# Engineering a nanobody against a DUF1488 family protein

The target is a DUF1488 family protein from Lichenibacterium.

Target sequence: MPLKPTRLPAEEERFEVRFIMREGEEEVDCFVDESAIEDLDGGEDDALVERFGRHRALFEAIASWLHDEGEIPRVELHHVVQFRER

Starting nanobody, numbered sequentially rather than by an antibody scheme: QVQLQESGGGLVQTGGSLRLSCKASGRISSRSLMAWSRQAPGKQREFVASIRWRDGSTYYSGSVKGRFTVSRDNAKETVYLQMNDLKPEDSAVYYCAALVIDRDGGYVTLNLYWGRGTQVTVSS

Folding the sequences together gives this model.
């Protein structure tokens, strides 16, 4: 089932950003690895959550895709290539 | 602009080995991800392996993990795929890809470039 975006703020955690998506009425924890954010976003002096936010739509689309594949929606850099292949 | 040229494909027997090369021409940034994908006739293209240009960290699909090794030579702007213990199901056209992260004026653009592919055929 596809995940839907939420307006809930993302939170920086150790080596990743956590954000919430919705499957129907259920909230689903999603994650983006720090290294994916570091390679995609050049605002190296900004907080990790801020850097994530500039690419949030892409990370949400990938997280939804991973969830539909039955995987934990933890986005890593290689998922960007796999996502673009589909 | 980046152009990618694969080489090293061919015919090999089951259990054999083959080494693919991918030469990049044009500018590869330190924030590029280089990858290999493959496509067999009548099937969707599938991700095989990737290597992060900056630090050489690798990722492998489950179907090839333990049999294939991706590596890079940054000075030659070349990526390799060493394929060992080949099976008939590994037969496909193998494509090199570059995910190039372009930063201009604070905006980030993701550009995915593909090579023309090289045929690998694993005979029974």
């Amino acid at each position: 089932m596809p995940l839907k975006p939420t307006r809930l703020p993302a939170e920086e955690e150790r080596f990743e950003v956590r954000f919430i998506m919705r499957e129907g009425e259920e909230e689903v924890d999603c994650f983006v690895d720090e290294s994916a954010i570091e390679d995609l976003d050049g605002g190296e002096d900004d907080a990790l959550v801020e850097r994530f936010g500039r690419h949030r739509a892409l990370f949400e689309a990938i997280a939804s895709w991973l969830h539909d594949e039955g995987e934990i929606p933890r986005v890593e850099l290689h998922h960007v290539v796999q996502f673009r292949e589909r | 602009q980046v152009q990618l040229q694969e080489s090293g494909g061919g015919l090999v027997q089951t259990g054999g080995s083959l080494r693919l090369s991918c030469k990049a021409s044009g500018r590869i940034s330190s924030r590029s991800l280089m990858a290999w994908s493959r496509q067999a006739p009548g099937k969707q293209r599938e991700f095989v392996a990737s290597i992060r240009w900056r630090d050489g960290s690798t990722y492998y699909s489950g179907s090839v993990k333990g049999r294939f090794t991706v590596s890079r030579d940054n000075a030659k702007e070349t990526v390799y795929l060493q394929m060992n213990d080949l099976k008939p199901e590994d037969s496909a056209v193998y494509y090199c890809a570059a995910l190039v992260i372009d930063r201009d004026g604070g905006y980030v653009t993701l550009n995915l470039y593909w090579g023309r592919g090289t045929q690998v055929t694993v005979s029974s």

All structures and effects on binding described here are computed predictions, not laboratory measurements.

## The CDR1 and CDR3 loops

The first mutant changes the binder's serine 30 to aspartate, at a CDR1 position with no steady contact with the target. When this mutation is introduced, predicted binding holds about steady. Asp30 does not engage the target either, which probably explains the indifference. The starting design remains the running best.

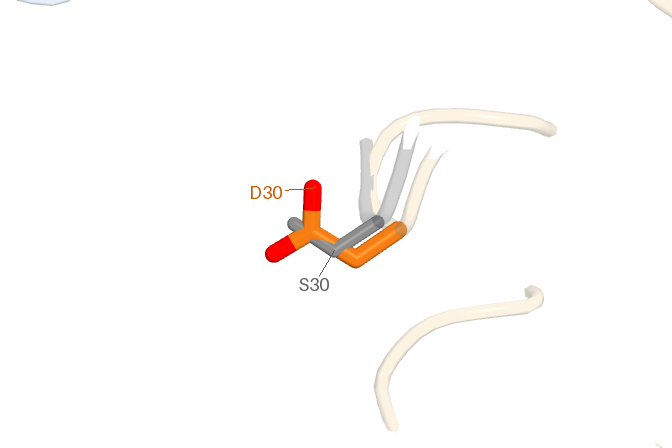
Serine 30 to aspartate, with the old side chain gray and the new one orange; target residues, blue in other close-ups, are too distant to be drawn. Dashes in these pictures mark polar contacts in a single prediction; the discussion ignores those that don't recur across predictions.

In CDR3, leucine 99 to glycine removes a side chain that rests against the target's Val80 and Val81. Were the binder to take on this mutation, the expected result would be a large loss of binding. The mutant has no reliably modelled position on the target, suggesting that the leucine's nonpolar packing helps anchor the complex.

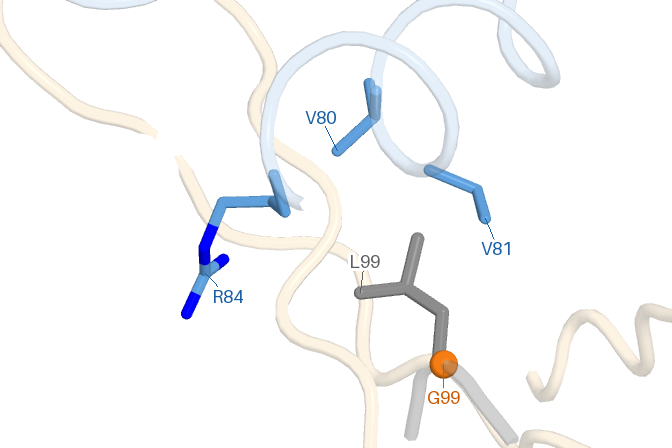
Leucine 99 to glycine, laid onto the earlier design's pose, with target Val80, Val81 and Arg84.

Leucine 110 to tryptophan enlarges a CDR3 residue that touches the target's Leu40. Where this mutation is made, computed affinity falls. Trp110 keeps Leu40 and reaches target Leu58, Val80 and Arg84, but the binder's Val108 loses target His55. The large ring may disturb its neighbors more than the added packing repays.

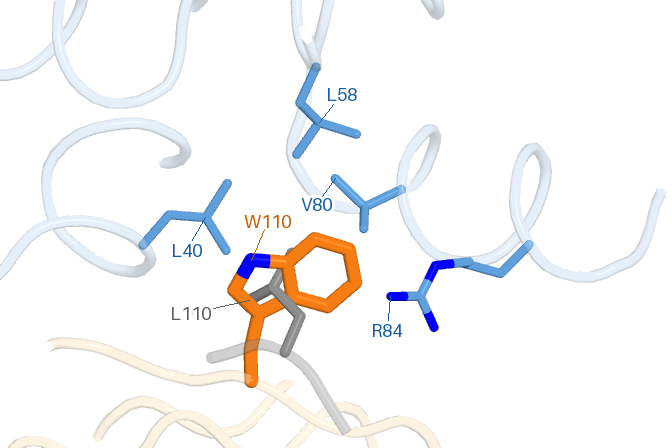
Leucine 110 to tryptophan, with target Leu40, Leu58, Val80 and Arg84.

Valine 108 to threonine replaces a methyl group with a hydroxyl where CDR3 meets the target's Leu40 and His55. As modelled, the mutation is a gain for binding. Thr108 retains these contacts and adds a hydrogen bond to the Leu40 backbone, so the likely benefit is a polar interaction gained with little change of shape. This mutant becomes the running best.

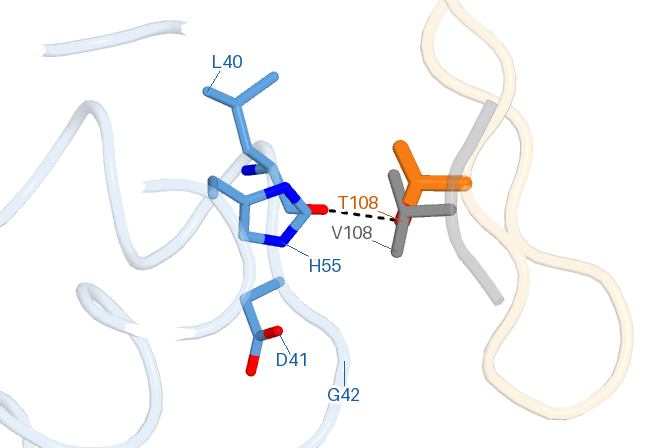
Valine 108 to threonine, with target Leu40, Asp41, Gly42 and His55.

## Around the target's Asp39, Leu40 and Leu77

In the binder's CDR2, arginine 54 to tyrosine replaces a residue that forms a salt bridge with the target's Asp39. This mutant is predicted to bind far less avidly than the running best. No dependable bound arrangement emerges, plausibly because a neutral ring cannot supply the charge that pairs with the aspartate.

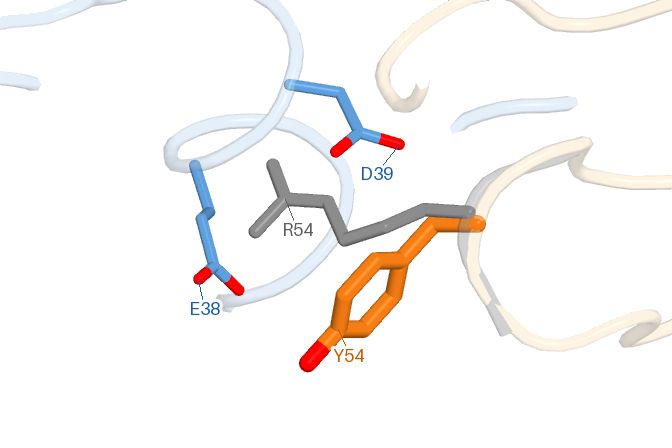
Binder arginine 54 to tyrosine, with target Glu38 and Asp39.

Leucine 110 to phenylalanine puts a ring smaller than tryptophan's at the CDR3 position beside target Leu40. Computed binding strength is lower than for the running best. Phe110 touches target Leu40, Leu58 and Arg84, while the binder's Thr108 gains a hydrogen bond to the backbone of target Gly42 and loses His55. Both aromatic mutants thus alter the contacts of position 108, which suggests crowding.

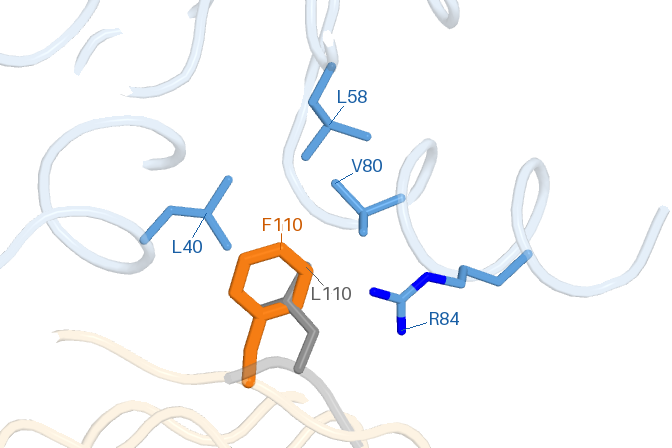
Leucine 110 to phenylalanine, with target Leu40, Leu58, Val80 and Arg84.

Asparagine 111 to aspartate adds a negative charge at a CDR3 position that has no stable partner on the target. When it enters the running best, predicted binding improves. Asp111 also lacks a partner, so direct contacts do not explain the gain. The mutation is carried forward alongside Thr108.

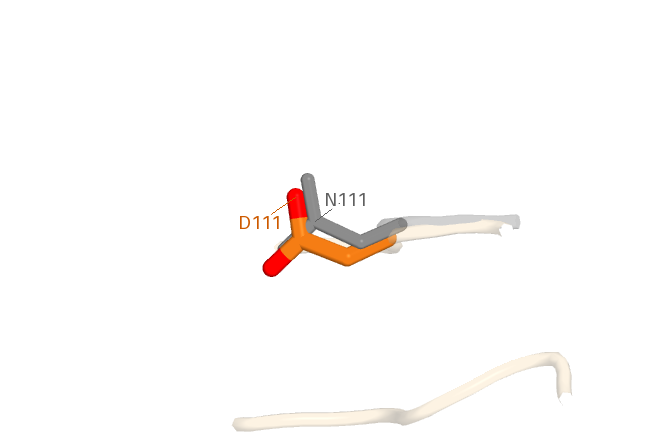
Asparagine 111 to aspartate, with no target residue near enough to be drawn.

Leucine 33 to arginine alters a CDR1 residue lying against the target's Leu77 and His78. Were the binder to adopt it, the predicted result would be a severe loss of binding. The mutant cannot be placed on the target with confidence; a long, charged side chain may be hard to accommodate against this largely nonpolar patch.

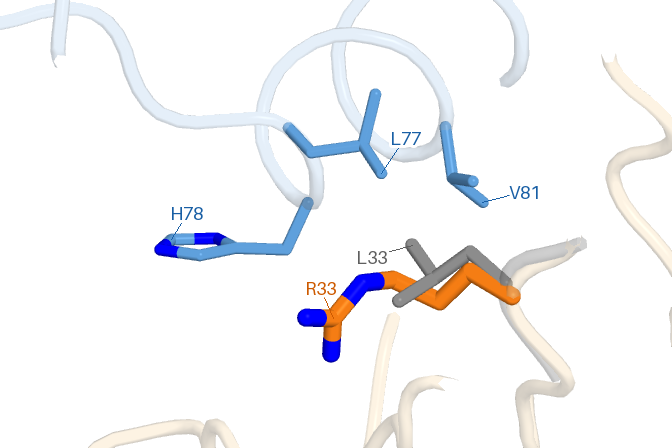
Leucine 33 to arginine, laid onto the earlier design's pose, with target Leu77, His78 and Val81.

Isoleucine 101 to glutamine puts a flexible amide where CDR3 contacts the target's Asp39, Leu40 and Leu77. With this mutation, modelled affinity drops sharply. No trustworthy complex is obtained, so there are no new contacts from which to read the cause.

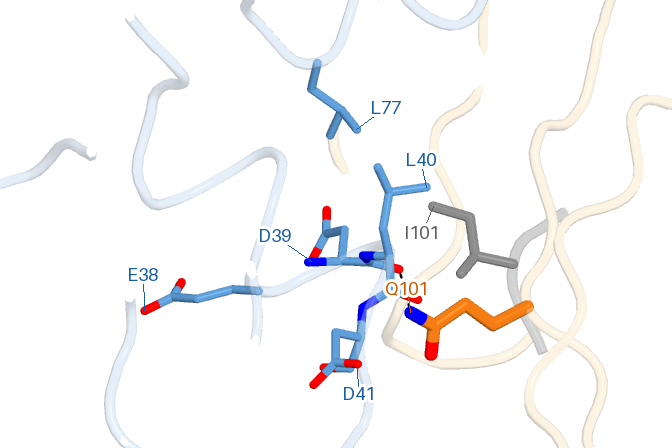
Isoleucine 101 to glutamine, with target Glu38, Asp39, Leu40, Asp41 and Leu77.

Leucine 110 to aspartate places a charge on a binder residue that leans on target Leu40 and, in the running best, makes a backbone hydrogen bond to target Arg84. By prediction, the mutation is a loss for binding. Asp110 forms a salt bridge with Arg84 but gives up Leu40, and the binder's Ile101 and Thr108 lose target Leu77 and His55, respectively. The ion pair apparently cannot make up for the lost packing.

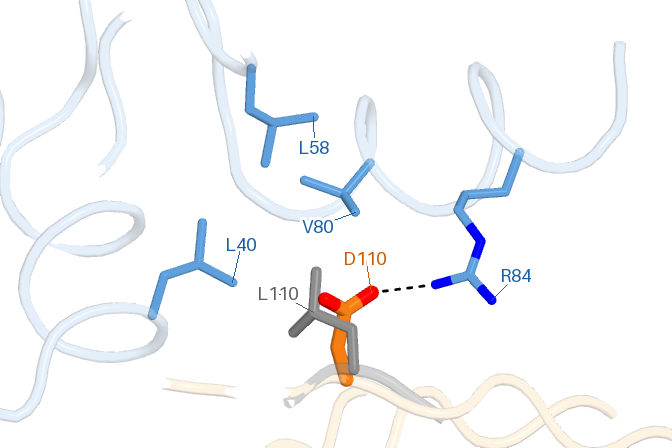
Leucine 110 to aspartate, with target Leu40, Leu58, Val80 and Arg84.

Isoleucine 101 to arginine brings a positive charge to the binder position touching target Asp39, Leu40 and Leu77. This mutant is expected to bind about as avidly as the running best. Arg101 hydrogen-bonds to the backbone of target Glu38 and Asp39, and the binder's Ser32 engages Asp39, while its Arg31 loses a salt bridge to target Glu44. Gains and losses seem to cancel, and Ile101 stays.

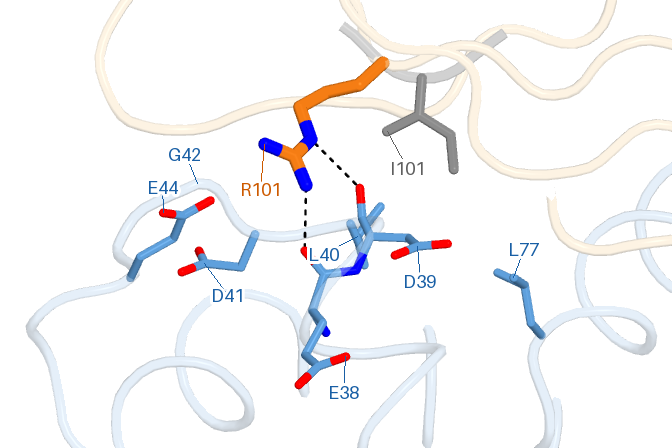
Isoleucine 101 to arginine, with target residues including Glu38, Asp39, Leu40 and Glu44.

Leucine 33 to asparagine substitutes a polar residue of similar size where CDR1 meets target Leu77 and His78. Predicted binding strength seems level with the running best. Asn33 touches target Leu77 and Val81 and hydrogen-bonds to Asp39. Set beside the arginine mutant, this suggests that the site tolerates polarity more readily than extra length or positive charge. Leu33 is retained.

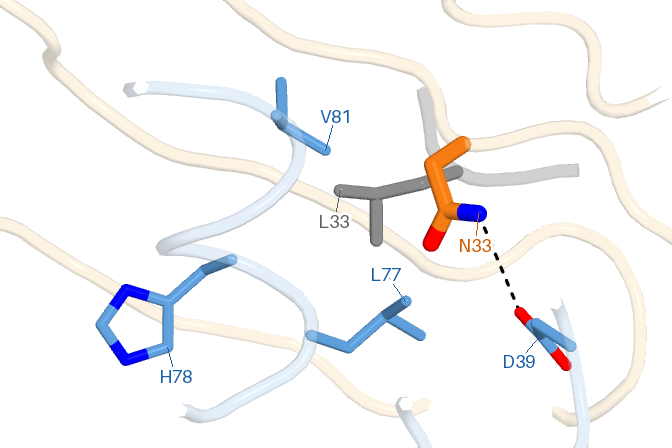
Leucine 33 to asparagine, with target Asp39, Leu77, His78 and Val81.

## The helical face at target His78, Val80 and Val81

Serine 50 to arginine lengthens a small CDR2 residue that only grazes the target's His78. When this mutation is introduced, computed binding declines steeply. No convincing bound pose is found, perhaps because the space next to His78 is too tight for arginine.

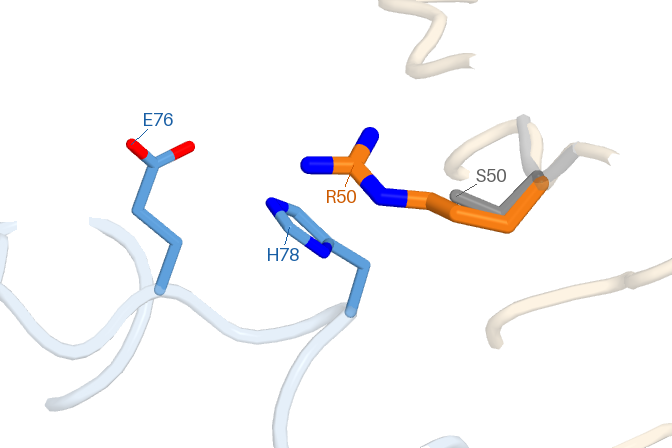
Serine 50 to arginine, laid onto the earlier design's pose, with target Glu76 and His78.

Leucine 99 to alanine trims to a methyl group the binder side chain that covers target Val80 and Val81. Were the binder to carry it, the modelled result would be a large loss of binding. Ala99 merely brushes Val81 and no longer reaches Val80. Since alanine lacks glycine's unusual flexibility yet also fares badly, missing hydrophobic bulk is the likelier cause in both mutants.

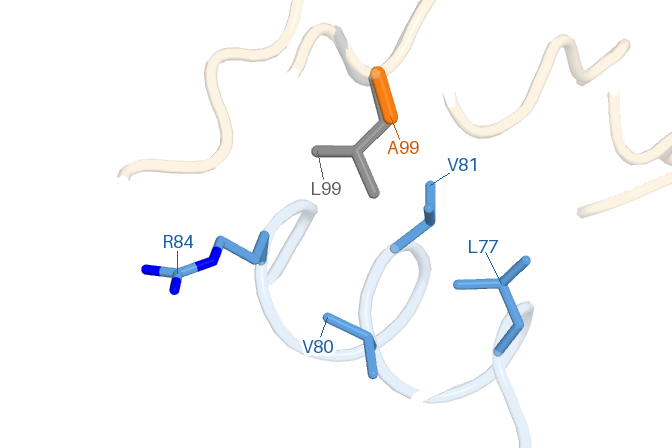
Leucine 99 to alanine, with target Leu77, Val80, Val81 and Arg84.

## CDR3 near target Leu40 and the adjoining loop

Isoleucine 101 to serine shortens the binder side chain that meets target Asp39, Leu40 and Leu77. Where this mutation is made, predicted affinity is roughly preserved. Ser101 makes only glancing contact with Asp39, but the binder's Ser32 hydrogen-bonds to that aspartate and its Arg52 pairs with target Glu38. As in the Arg101 mutant, polar contacts may offset lost packing. The running best is unchanged.

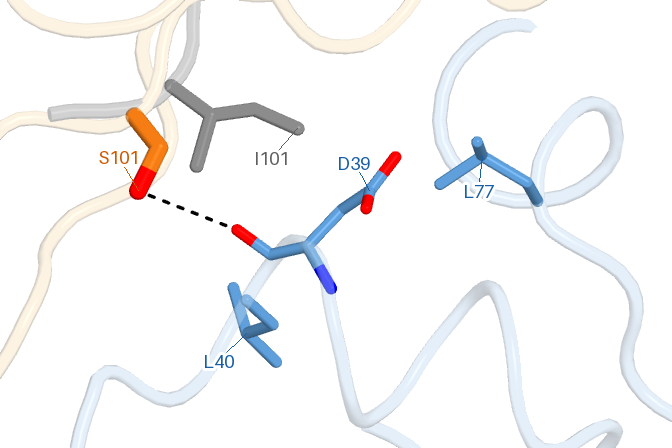
Isoleucine 101 to serine, with target Asp39, Leu40 and Leu77.

Isoleucine 101 to histidine sets a polar ring at the same site, among target Asp39, Leu40 and Leu77. This mutant is expected to bind far less avidly than the running best, and it yields no reliable complex. With arginine and serine tolerated but glutamine and histidine not, neither size nor polarity alone explains this position.

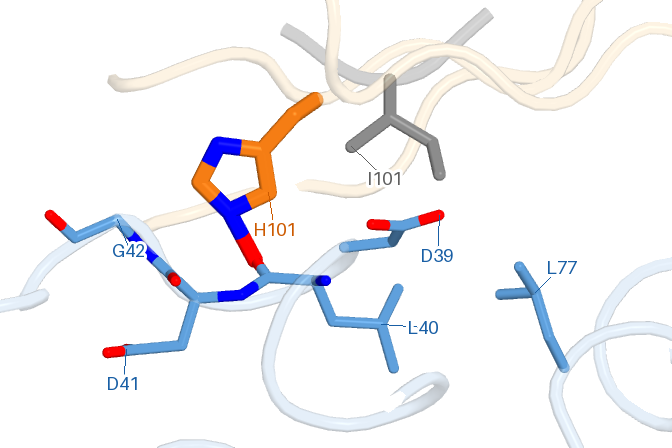
Isoleucine 101 to histidine, with target Asp39, Leu40, Asp41, Gly42 and Leu77.

Glycine 106 to threonine adds a side chain at a CDR3 position with no lasting target contact. Computed binding strength is higher than for the running best. Thr106 lies against the target's Arg54, and the binder's framework Arg45 now touches target Glu85. The added packing probably helps, and replacing glycine may also stiffen the loop. Thr106 joins Thr108 and Asp111 in the running best.

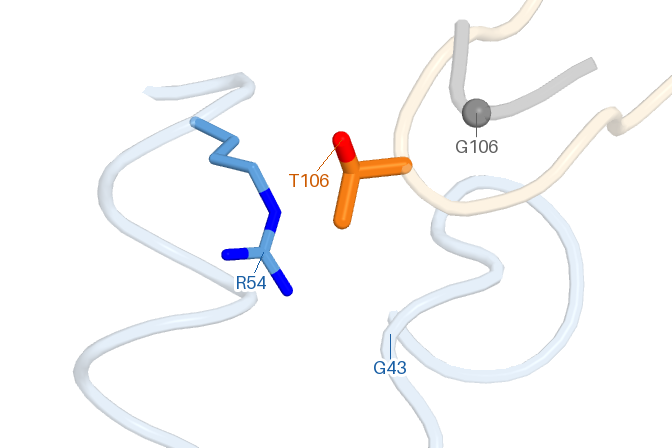
Glycine 106 to threonine, with target Gly43 and Arg54.

Leucine 110 to isoleucine moves the branch point of the binder side chain next to target Leu40. As modelled, the mutation makes little difference to binding. Ile110 keeps Leu40 and meets target Arg84 through packing and a backbone hydrogen bond. A medium aliphatic residue seems to suit this site better than a ring or an acid. Leu110 stays.

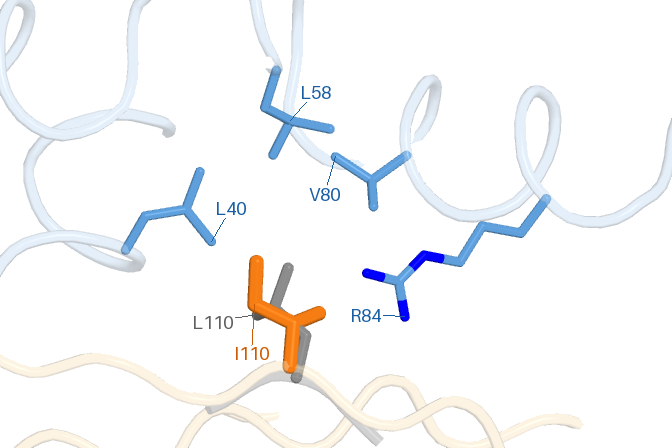
Leucine 110 to isoleucine, with target Leu40, Leu58, Val80 and Arg84.

## The interface as a whole

The best design overall combines valine 108 to threonine, asparagine 111 to aspartate and glycine 106 to threonine. It is predicted to bind far better than the starting nanobody, with a confidently modelled interface.

Final sequence: QVQLQESGGGLVQTGGSLRLSCKASGRISSRSLMAWSRQAPGKQREFVASIRWRDGSTYYSGSVKGRFTVSRDNAKETVYLQMNDLKPEDSAVYYCAALVIDRDGTYTTLDLYWGRGTQVTVSS

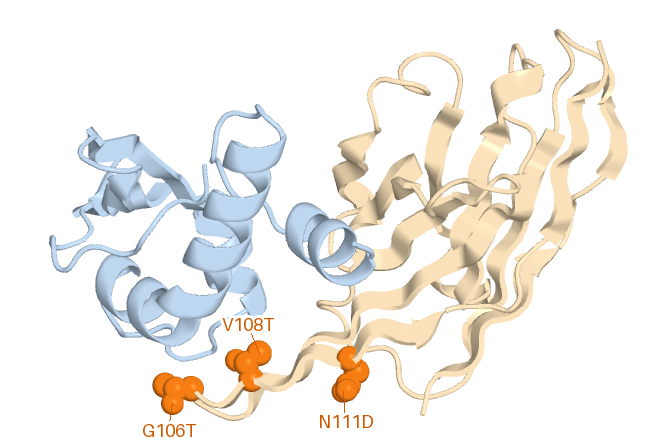
The final complex, with the target pale blue, the binder pale orange and the side chains that differ from the start as orange spheres.

The predictions favor a binder that pairs hydrophobic packing with positive charge at the target's acidic patch. Binder position 99 needs leucine-like bulk over target Val80 and Val81, and position 110 prefers leucine or isoleucine against target Leu40. The binder's Arg31, Arg52 and Arg54 form salt bridges with target Asp39, although only Arg54 is tested by mutation. Its framework residues Ser37, Phe47 and Trp114, also untested, meet the helical stretch from target His78 to Glu85.

The predicted gains come from modest changes in CDR3: threonine at 108 to hydrogen-bond with the backbone of target Leu40, threonine at 106 to reach target Arg54, and aspartate at 111 for reasons the contacts leave open. In the binder, the predictions argue against shrinking Leu99, exchanging Arg54 for tyrosine, placing arginine at 33 or 50, aromatic residues or aspartate at 110, and glutamine or histidine at 101. As position 110 shows, touching more of the target need not improve predicted binding.